The target is an N-acetyltransferase from Hadesarchaea archaeon.

Target sequence: MRVEKSREGNLQRYECWDTFTVAGFAVVRIDECVQILDINVRREWRGRGVGSGLLAAILDDFGDRRITAEVFEERLPWYERSGFRRVGEKGPLVVVEFSPSLTRKGASGNP

Starting nanobody, numbered sequentially along the chain: DVQLVESGGGLVQPGGSLRLSCAASESTFSWFQMAWYRQGPGEQRELVAVIAQYGDTAYADSVKGRFTISRDNAKNMVYLLMSNLRPEDTAVYYCNRLNSGPWGQGTQVTVSS

Backbone model:
Amino acid sequence: MRVEKSREGNLQRYECWDTFTVAGFAVVRIDECVQILDINVRREWRGRGVGSGLLAAILDDFGDRRITAEVFEERLPWYERSGFRRVGEKGPLVVVEFSPSLTRKGASGNP
Amino acid sequence: DVQLVESGGGLVQPGGSLRLSCAASESTFSWFQMAWYRQGPGEQRELVAVIAQYGDTAYADSVKGRFTISRDNAKNMVYLLMSNLRPEDTAVYYCNRLNSGPWGQGTQVTVSS
């Protein structure tokens, strides 16, 4: 499986491919802050690291930036394990944030 | 560009049902979580239901068990099946990508005896 990236304006799409099908995707909006608009994995591909691979690709590209997302509550533990923190709510969704100052201090010694 | 057309609203008695439809352009639809919002008179727009590309859903507490969001990815359609409607469900309902604008005209739902 491979991750392909594409950019259109201030949106960047990540696609995880299995031969001829997209197993999952992510979409990021790049403004002053970075916002994950979705990370979604086909049901038959869940539990195989597709989502974690997509998030890793996002963090490789933007882990030096503040990143936010509005996520399903059942996904919150997964985001927290990846360095995000709960910072609020928006209707039925939970707002999470990745902070480079906290992550840089804990995850990497490099500038 | 983003093209969203809501339909299916109307006048219905309490306890009734309606099915709202939202037609979206392919560029609006394929990469995005889709959502229904509603706005009552003098109120702020409220996020009511969300559906991810592959079918995961979330609902505001006020509509859980009564409303069902669905999507048809082949037709670029989003639906909201509303059951057991109450007067407080009266609002203009809008479809959009989650965290996006601009907004369409919406479709009016009125629940009145």
């Amino acid at each position: 499986m491979r991750v392909e990236k594409s950019r259109e304006g201030n949106l960047q799409r990540y696609e995880c491919w299995d031969t001829f099908t997209v197993a999952g995707f992510a979409v990021v909006r790049i403004d002053e802050c970075v916002q994950i608009l979705d990370i979604n994995v086909r049901r038959e591909w869940r539990g195989r690291g597709v989502g974690s691979g997509l998030l890793a690709a996002i963090l490789d590209d933007f882990g030096d930036r503040r990143i936010t997302a509005e996520v399903f509550e059942e996904r919150l533990p997964w985001y927290e394990r990846s360095g995000f923190r709960r910072v609020g709510e928006k209707g039925p969704l939970v707002v999470v944030e990745f902070s480079p100052s906290l992550t840089r201090k804990g995850a990497s010694g490099n500038p | 560009d983003v093209q969203l057309v809501e339909s299916g609203g109307g006048l219905v008695q309490p306890g009734g049902s309606l099915r709202l439809s939202c037609a979206a352009s392919e560029s609006t639809f394929s990469w995005f979580q889709m959502a229904w919002y509603r706005q009552g008179p003098g109120e702020q727009r409220e996020l009511v239901a969300v559906i991810a590309q592959y079918g995961d859903t979330a609902y505001a507490d006020s509509v859980k068990g009564r409303f069902t969001i669905s999507r048809d990815n082949a037709k670029n359609m989003v639906y909201l099946l509303m059951s057991n409607l109450r007067p407080e469900d009266t609002a203009v309902y809008y479809c959009n990508r989650l965290n996006s604008g601009p907004w369409g005209q919406g479709t009016q739902v009125t629940v009145s005896s």

All structures and effects on binding described here are computational predictions, not measurements.

The first mutant changes glutamine 33 to arginine in the nanobody's CDR1. The glutamine hydrogen-bonds to the backbone of target Leu37 and rests against Asp38. Predicted affinity rises, and this mutant becomes the parent. Arginine keeps those contacts and adds a salt bridge to Asp38, a hydrogen bond to the Glu70 backbone and packing against Phe72, although the nanobody's Tyr54 loses a backbone hydrogen bond to target Asn40. A long, positive side chain seems to suit this acidic patch.

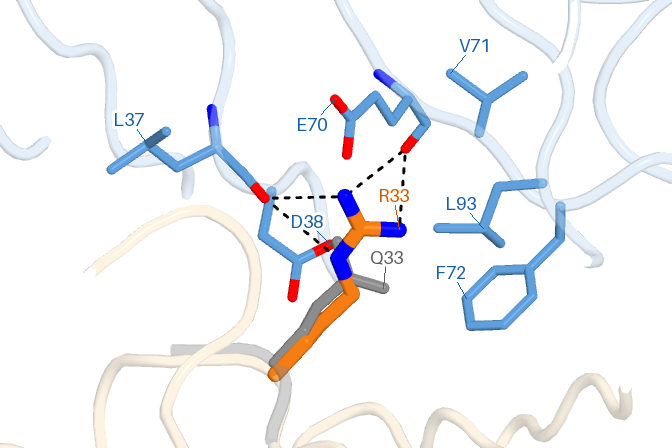
Glutamine 33 to arginine, with the old side chain gray, the new one orange and target residues, including Leu37, Asp38, Glu70 and Phe72, blue. Dashes in these pictures mark polar contacts in a single prediction; only those that persist from model to model count as bonds in the text.

In CDR2, threonine 57 to alanine trims a residue that only grazes target Phe72 and Glu74. The mutation is predicted to be neutral, so the parent stays. Alanine still brushes Phe72, and the nanobody's Arg33 loses its salt bridge at no apparent net cost.

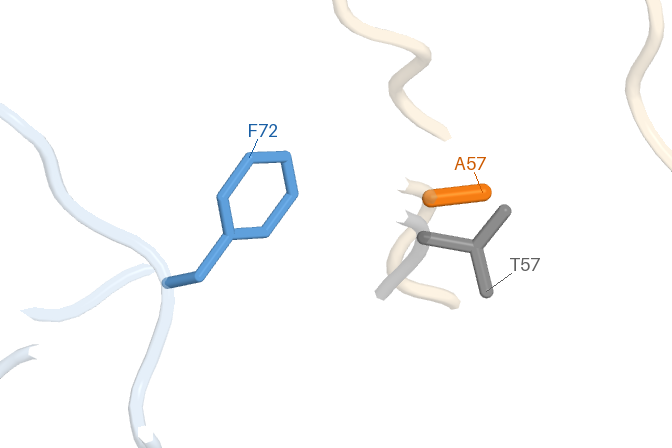
Threonine 57 to alanine, beside target Phe72.

Arginine 33 to asparagine shortens the side chain linking target Leu37, Asp38, Glu70 and Phe72. The modelled interface deteriorates sharply. Asparagine only skims Leu37, Asp38 and Asn40, probably lacking the reach for the backbone hydrogen bonds.

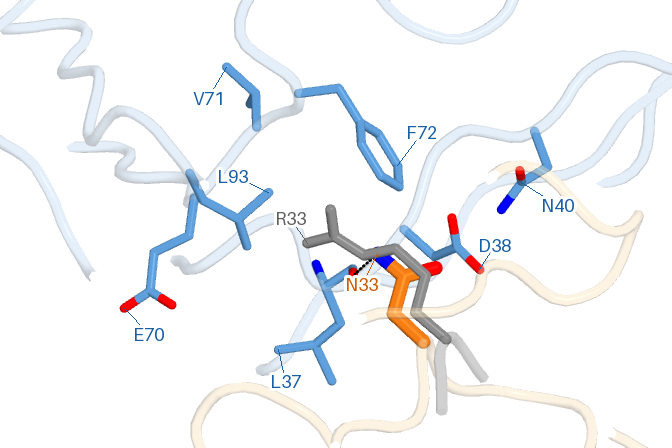
Arginine 33 to asparagine, with target Leu37, Asp38, Asn40, Glu70 and Phe72.

The next mutant pairs tyrosine 54 to lysine in CDR2 with serine 100 to tyrosine in CDR3. Tyr54 lies against target Phe25, Asn40, Val41 and Arg42, while Ser100 grazes Arg29. Predicted affinity falls steeply. The complex cannot be modelled with confidence, and this pair alone cannot show which mutation is responsible.

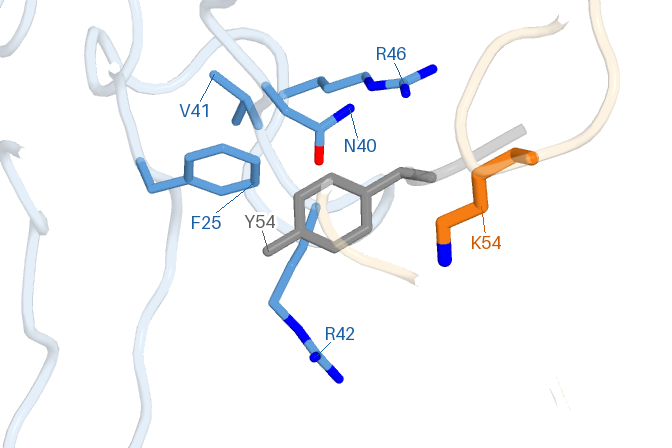
Tyrosine 54 to lysine, with target Phe25, Asn40, Val41 and Arg42.

Phenylalanine 32 to tyrosine in CDR1 comes with leucine 98 to phenylalanine in CDR3. The original residues contact target Leu37 and Leu93, respectively. Together the mutations are predicted to be deleterious. Both contacts survive and Phe98 also reaches target Glu70, so the contacts offer no clear explanation.

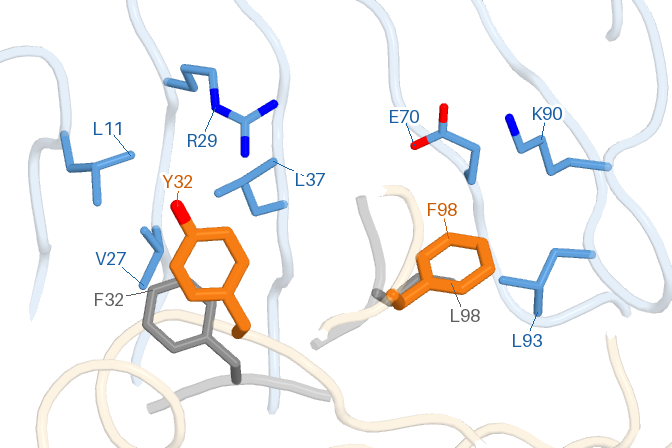
Phenylalanine 32 to tyrosine and leucine 98 to phenylalanine, with target Leu37, Glu70 and Leu93.

Alanine 52 to methionine enlarges a CDR2 residue that sits against target Phe72. Predicted affinity decreases greatly. No reliable binding pose emerges, perhaps because a space that fits a methyl group cannot hold methionine.

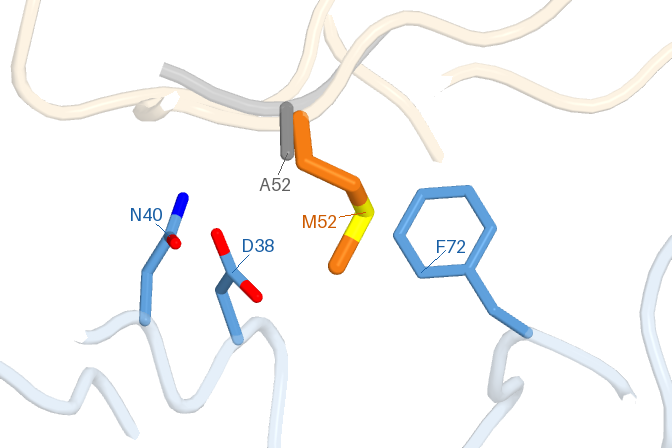
Alanine 52 to methionine, overlaid on the parent's pose near target Asp38, Asn40 and Phe72.

Tyrosine 54 to lysine now appears alone, replacing the ring that meets target Phe25 and residues 40 to 42. It is predicted to be strongly deleterious. The pose is again uncertain, so this mutation suffices to explain the earlier double mutant. Lysine probably sacrifices ring packing while bringing positive charge close to target Arg42 and Arg46.

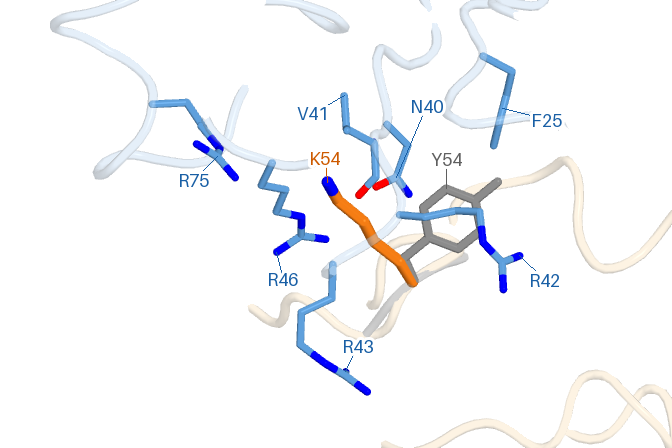
Tyrosine 54 to lysine, overlaid on the parent's pose near target Phe25, Arg42, Arg43 and Arg46.

Tyrosine 54 to glutamate puts the opposite charge among the same target residues. Predicted affinity falls, though less than with lysine. Glutamate keeps only the contact with Arg42. Its charge may suit the basic surroundings, but apparently cannot make up for the ring.

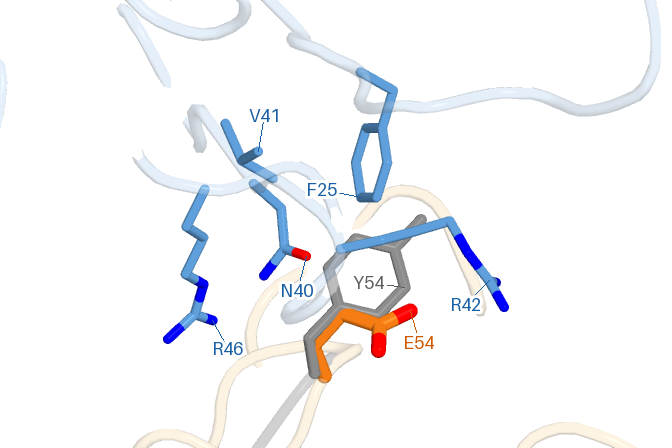
Tyrosine 54 to glutamate, with target Phe25, Asn40, Val41 and Arg42.

With arginine 33 to tyrosine, an aromatic ring replaces the residue bonded to target Asp38 and the Leu37 and Glu70 backbones. The modelled interface deteriorates badly. Tyrosine hydrogen-bonds to Asp38 and touches Phe72 but misses both backbone bonds, suggesting that bulk alone is insufficient.

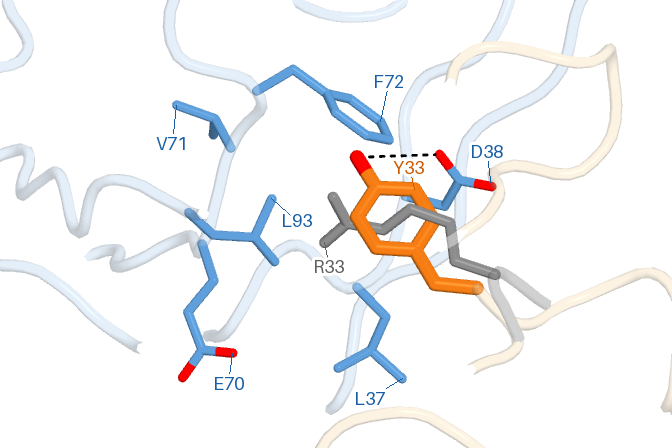
Arginine 33 to tyrosine, with target Leu37, Asp38, Glu70 and Phe72.

Alanine 58 to proline alters a CDR2 residue nestled against target Phe72 and Pro92. There is a large decrease in predicted affinity. No dependable pose is found. Proline may crowd the site or distort the nanobody's backbone, since it restricts rotation and lacks an amide hydrogen.

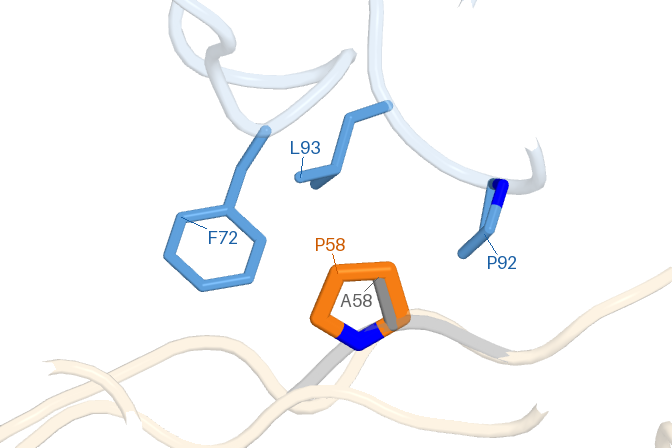
Alanine 58 to proline, overlaid on the parent's pose near target Phe72, Pro92 and Leu93.

Tyrosine 54 to arginine offers target Phe25, Asn40, Val41 and Arg42 a flat, charged group in place of the ring. Predicted affinity falls a long way. As with lysine, the pose is uncertain, consistent with repulsion from the target's arginines.

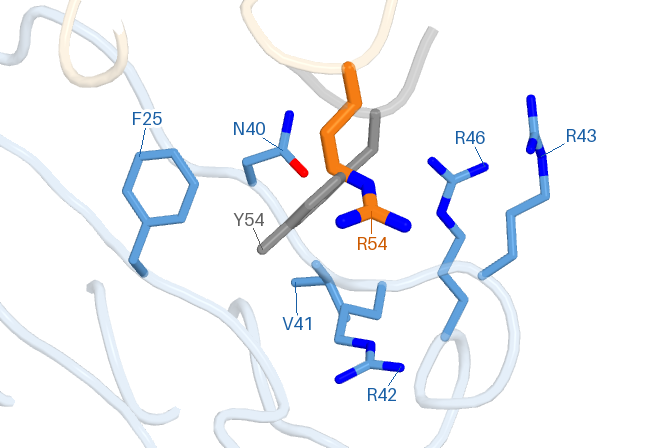
Tyrosine 54 to arginine, overlaid on the parent's pose near target Phe25, Arg42, Arg43 and Arg46.

Tyrosine 54 to leucine is combined with tyrosine 59 to leucine, also in CDR2. The first tyrosine spans target Phe25 and residues 40 to 42, while the second brushes Pro92. The pair is predicted to be highly deleterious. Leu54 keeps all but the Val41 contact, and Leu59 still brushes Pro92. Elsewhere the nanobody's Arg33 loses its salt bridge and Val50 leaves target Phe72, while framework Leu47 gains target Lys90. The fit seems to shift, but neither mutation can be singled out.

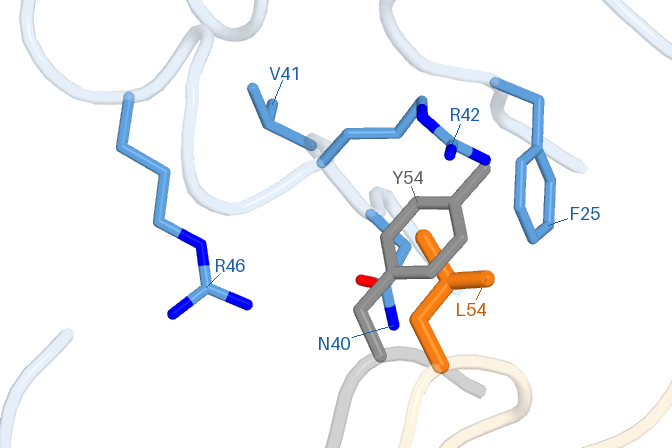
Tyrosine 54 to leucine, with target Phe25, Asn40, Val41 and Arg42.

Arginine 33 to threonine places a short, branched residue where arginine reaches target Leu37, Asp38, Glu70 and Phe72. Predicted affinity decreases sharply. Threonine bonds only to Asp38. The nanobody's Phe32 loses target Leu37, and its Gln53 and Tyr54 lose target Phe25, which Trp31 now touches. The long side chain may therefore help position the neighbouring loops.

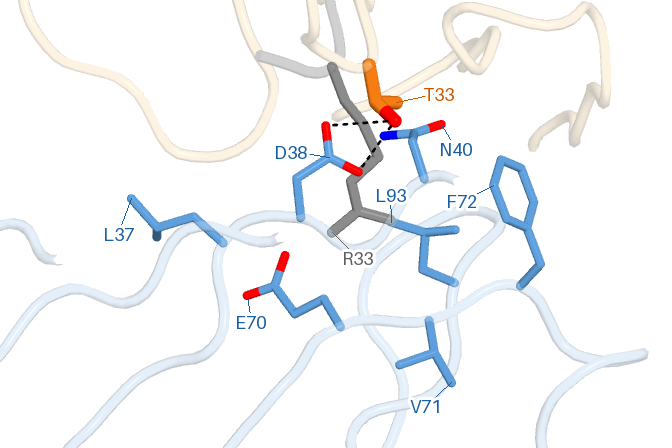
Arginine 33 to threonine, with target Leu37, Asp38, Glu70 and Phe72.

Arginine 33 to glutamate is joined by asparagine 99 to tryptophan in CDR3. Arg33 pairs with target Asp38 and holds two backbone bonds, while Asn99 hydrogen-bonds to target Arg29 and Glu70 and touches Leu37. The modelled interface deteriorates severely. The complex has no trustworthy pose. Charge repulsion at Asp38 and crowding by tryptophan are both plausible, and cannot be separated here.

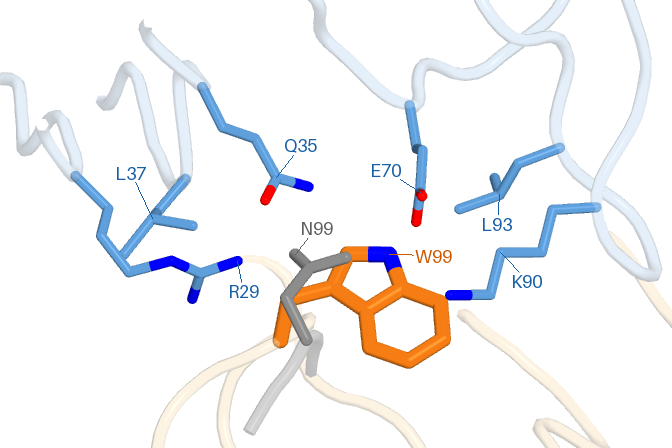
Asparagine 99 to tryptophan, with target Arg29, Leu37 and Glu70.

Alanine 58 to isoleucine adds hydrophobic bulk against target Phe72 and Pro92. Predicted affinity falls markedly. Isoleucine keeps both contacts, but the nanobody's Arg33 and Ala52 lose Phe72. Taken with the proline result, this suggests that position 58 must stay small for its neighbours to reach that ring.

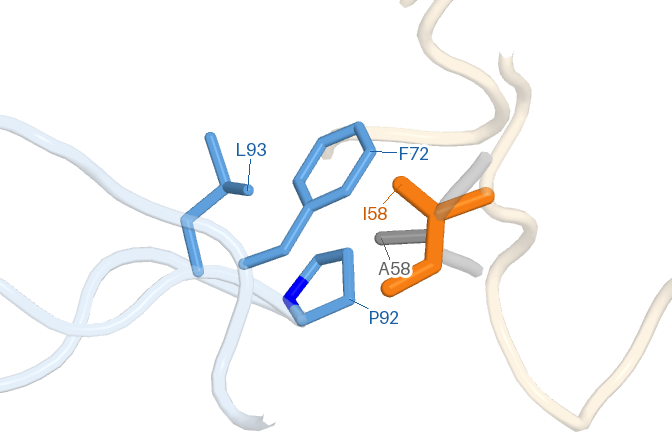
Alanine 58 to isoleucine, with target Phe72, Pro92 and Leu93.

Tryptophan 31 to glutamate replaces a CDR1 ring that leans on target Arg13. The mutation is predicted to be deleterious. Glutamate forms a salt bridge with Arg13 and touches Phe25, but the nanobody's Phe32 loses target Leu37 and its Tyr54 loses Phe25. The ion pair probably does not repay the lost packing.

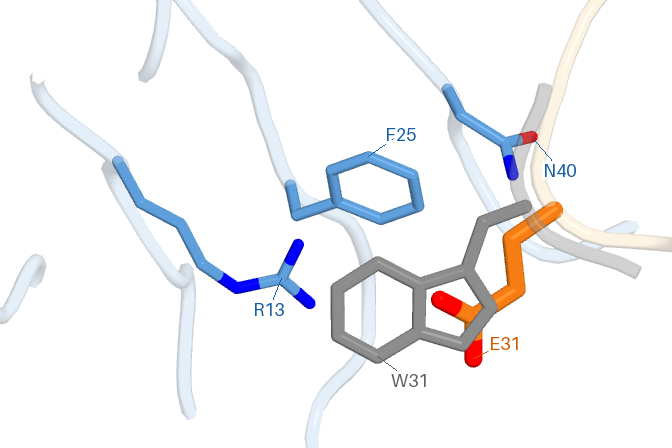
Tryptophan 31 to glutamate, with the parent overlaid on the mutant's pose near target Arg13, Phe25 and Asn40.

Threonine 28 to leucine changes a CDR1 residue that has no consistent contact with the target. The modelled interface improves, and this mutant becomes the parent. Leucine makes no consistent contact either, so the contacts leave the gain unexplained. An effect on loop shape is possible.

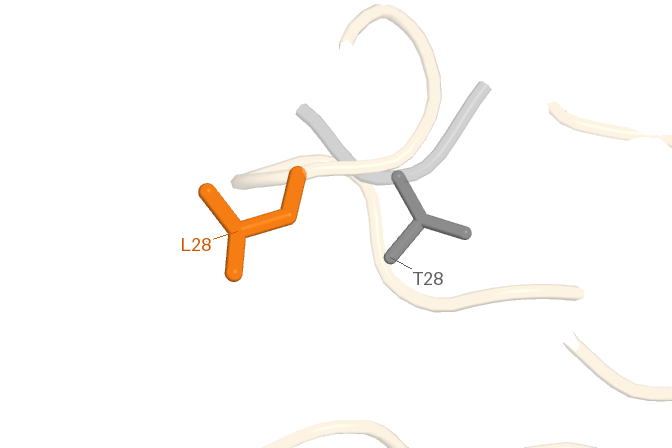
Threonine 28 to leucine, with no target residue near enough to draw.

Asparagine 99 to serine is paired with serine 100 to aspartate in CDR3. Asn99 bonds to target Arg29 and Glu70 and touches Leu37, while Ser100 has no lasting contact in this parent. Predicted affinity increases, and both mutations are kept. The new residues merely graze Arg29, while the nanobody's Phe32 gains a contact with target Leu11. Aspartate may be drawn to the arginine, or serine may let the loops settle, but neither mutation can be credited alone.

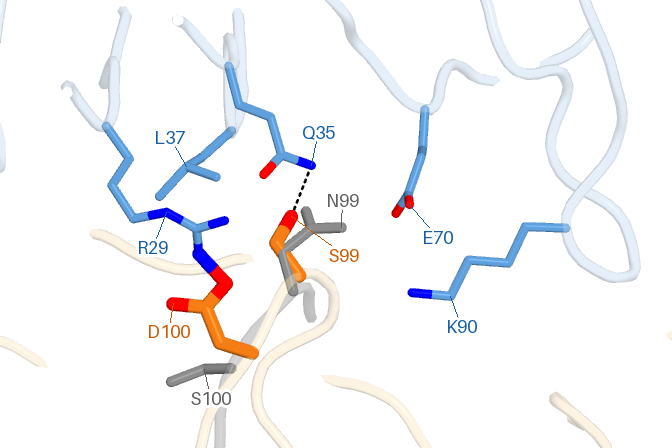
Asparagine 99 to serine and serine 100 to aspartate, with target Arg29, Leu37 and Glu70.

This last mutant is the best design, with a confidently modelled interface and predicted affinity far above that of the start. It carries threonine 28 to leucine, glutamine 33 to arginine, asparagine 99 to serine and serine 100 to aspartate.

Final sequence: DVQLVESGGGLVQPGGSLRLSCAASESLFSWFRMAWYRQGPGEQRELVAVIAQYGDTAYADSVKGRFTISRDNAKNMVYLLMSNLRPEDTAVYYCNRLSDGPWGQGTQVTVSS

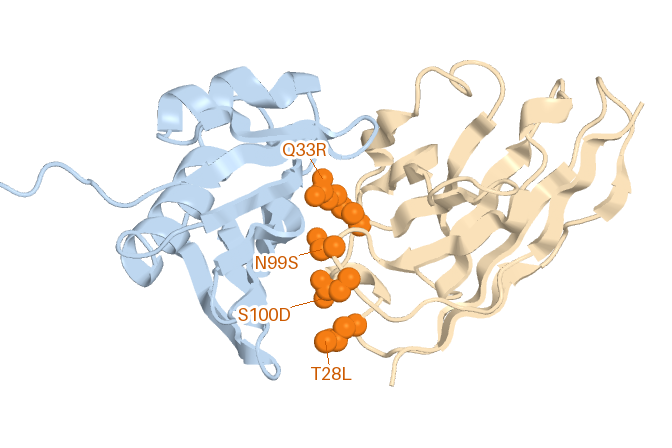
The final complex, with the target pale blue, the nanobody pale orange and the mutated side chains as orange spheres.

For this target, the predictions favor arginine at nanobody position 33, reaching the target's Leu37 and Glu70 backbones and lying against Asp38 and Phe72. Its salt bridge is absent from the final model, so reach and hydrogen bonding may matter more. They also favor tyrosine at 54, against target Phe25 and residues 40 to 42, and tryptophan at 31, which finally covers target Glu8, Leu11, Arg13 and Val27. Positions 52 and 58 do best as alanine, sharing target Phe72 with the nanobody's Val50 and Asp56. Asp56 also pairs with target Arg46, though it was never varied. The nanobody's Phe32 and Leu98 supply hydrophobic contacts, and leucine at 28 and the serine and aspartate pair at 99 and 100 are favored for less certain reasons.

The predictions argue against shorter or aromatic residues at 33, charge at 54 (especially positive), glutamate at 31, larger side chains at 52 or 58, and enlarging 32 and 98 together.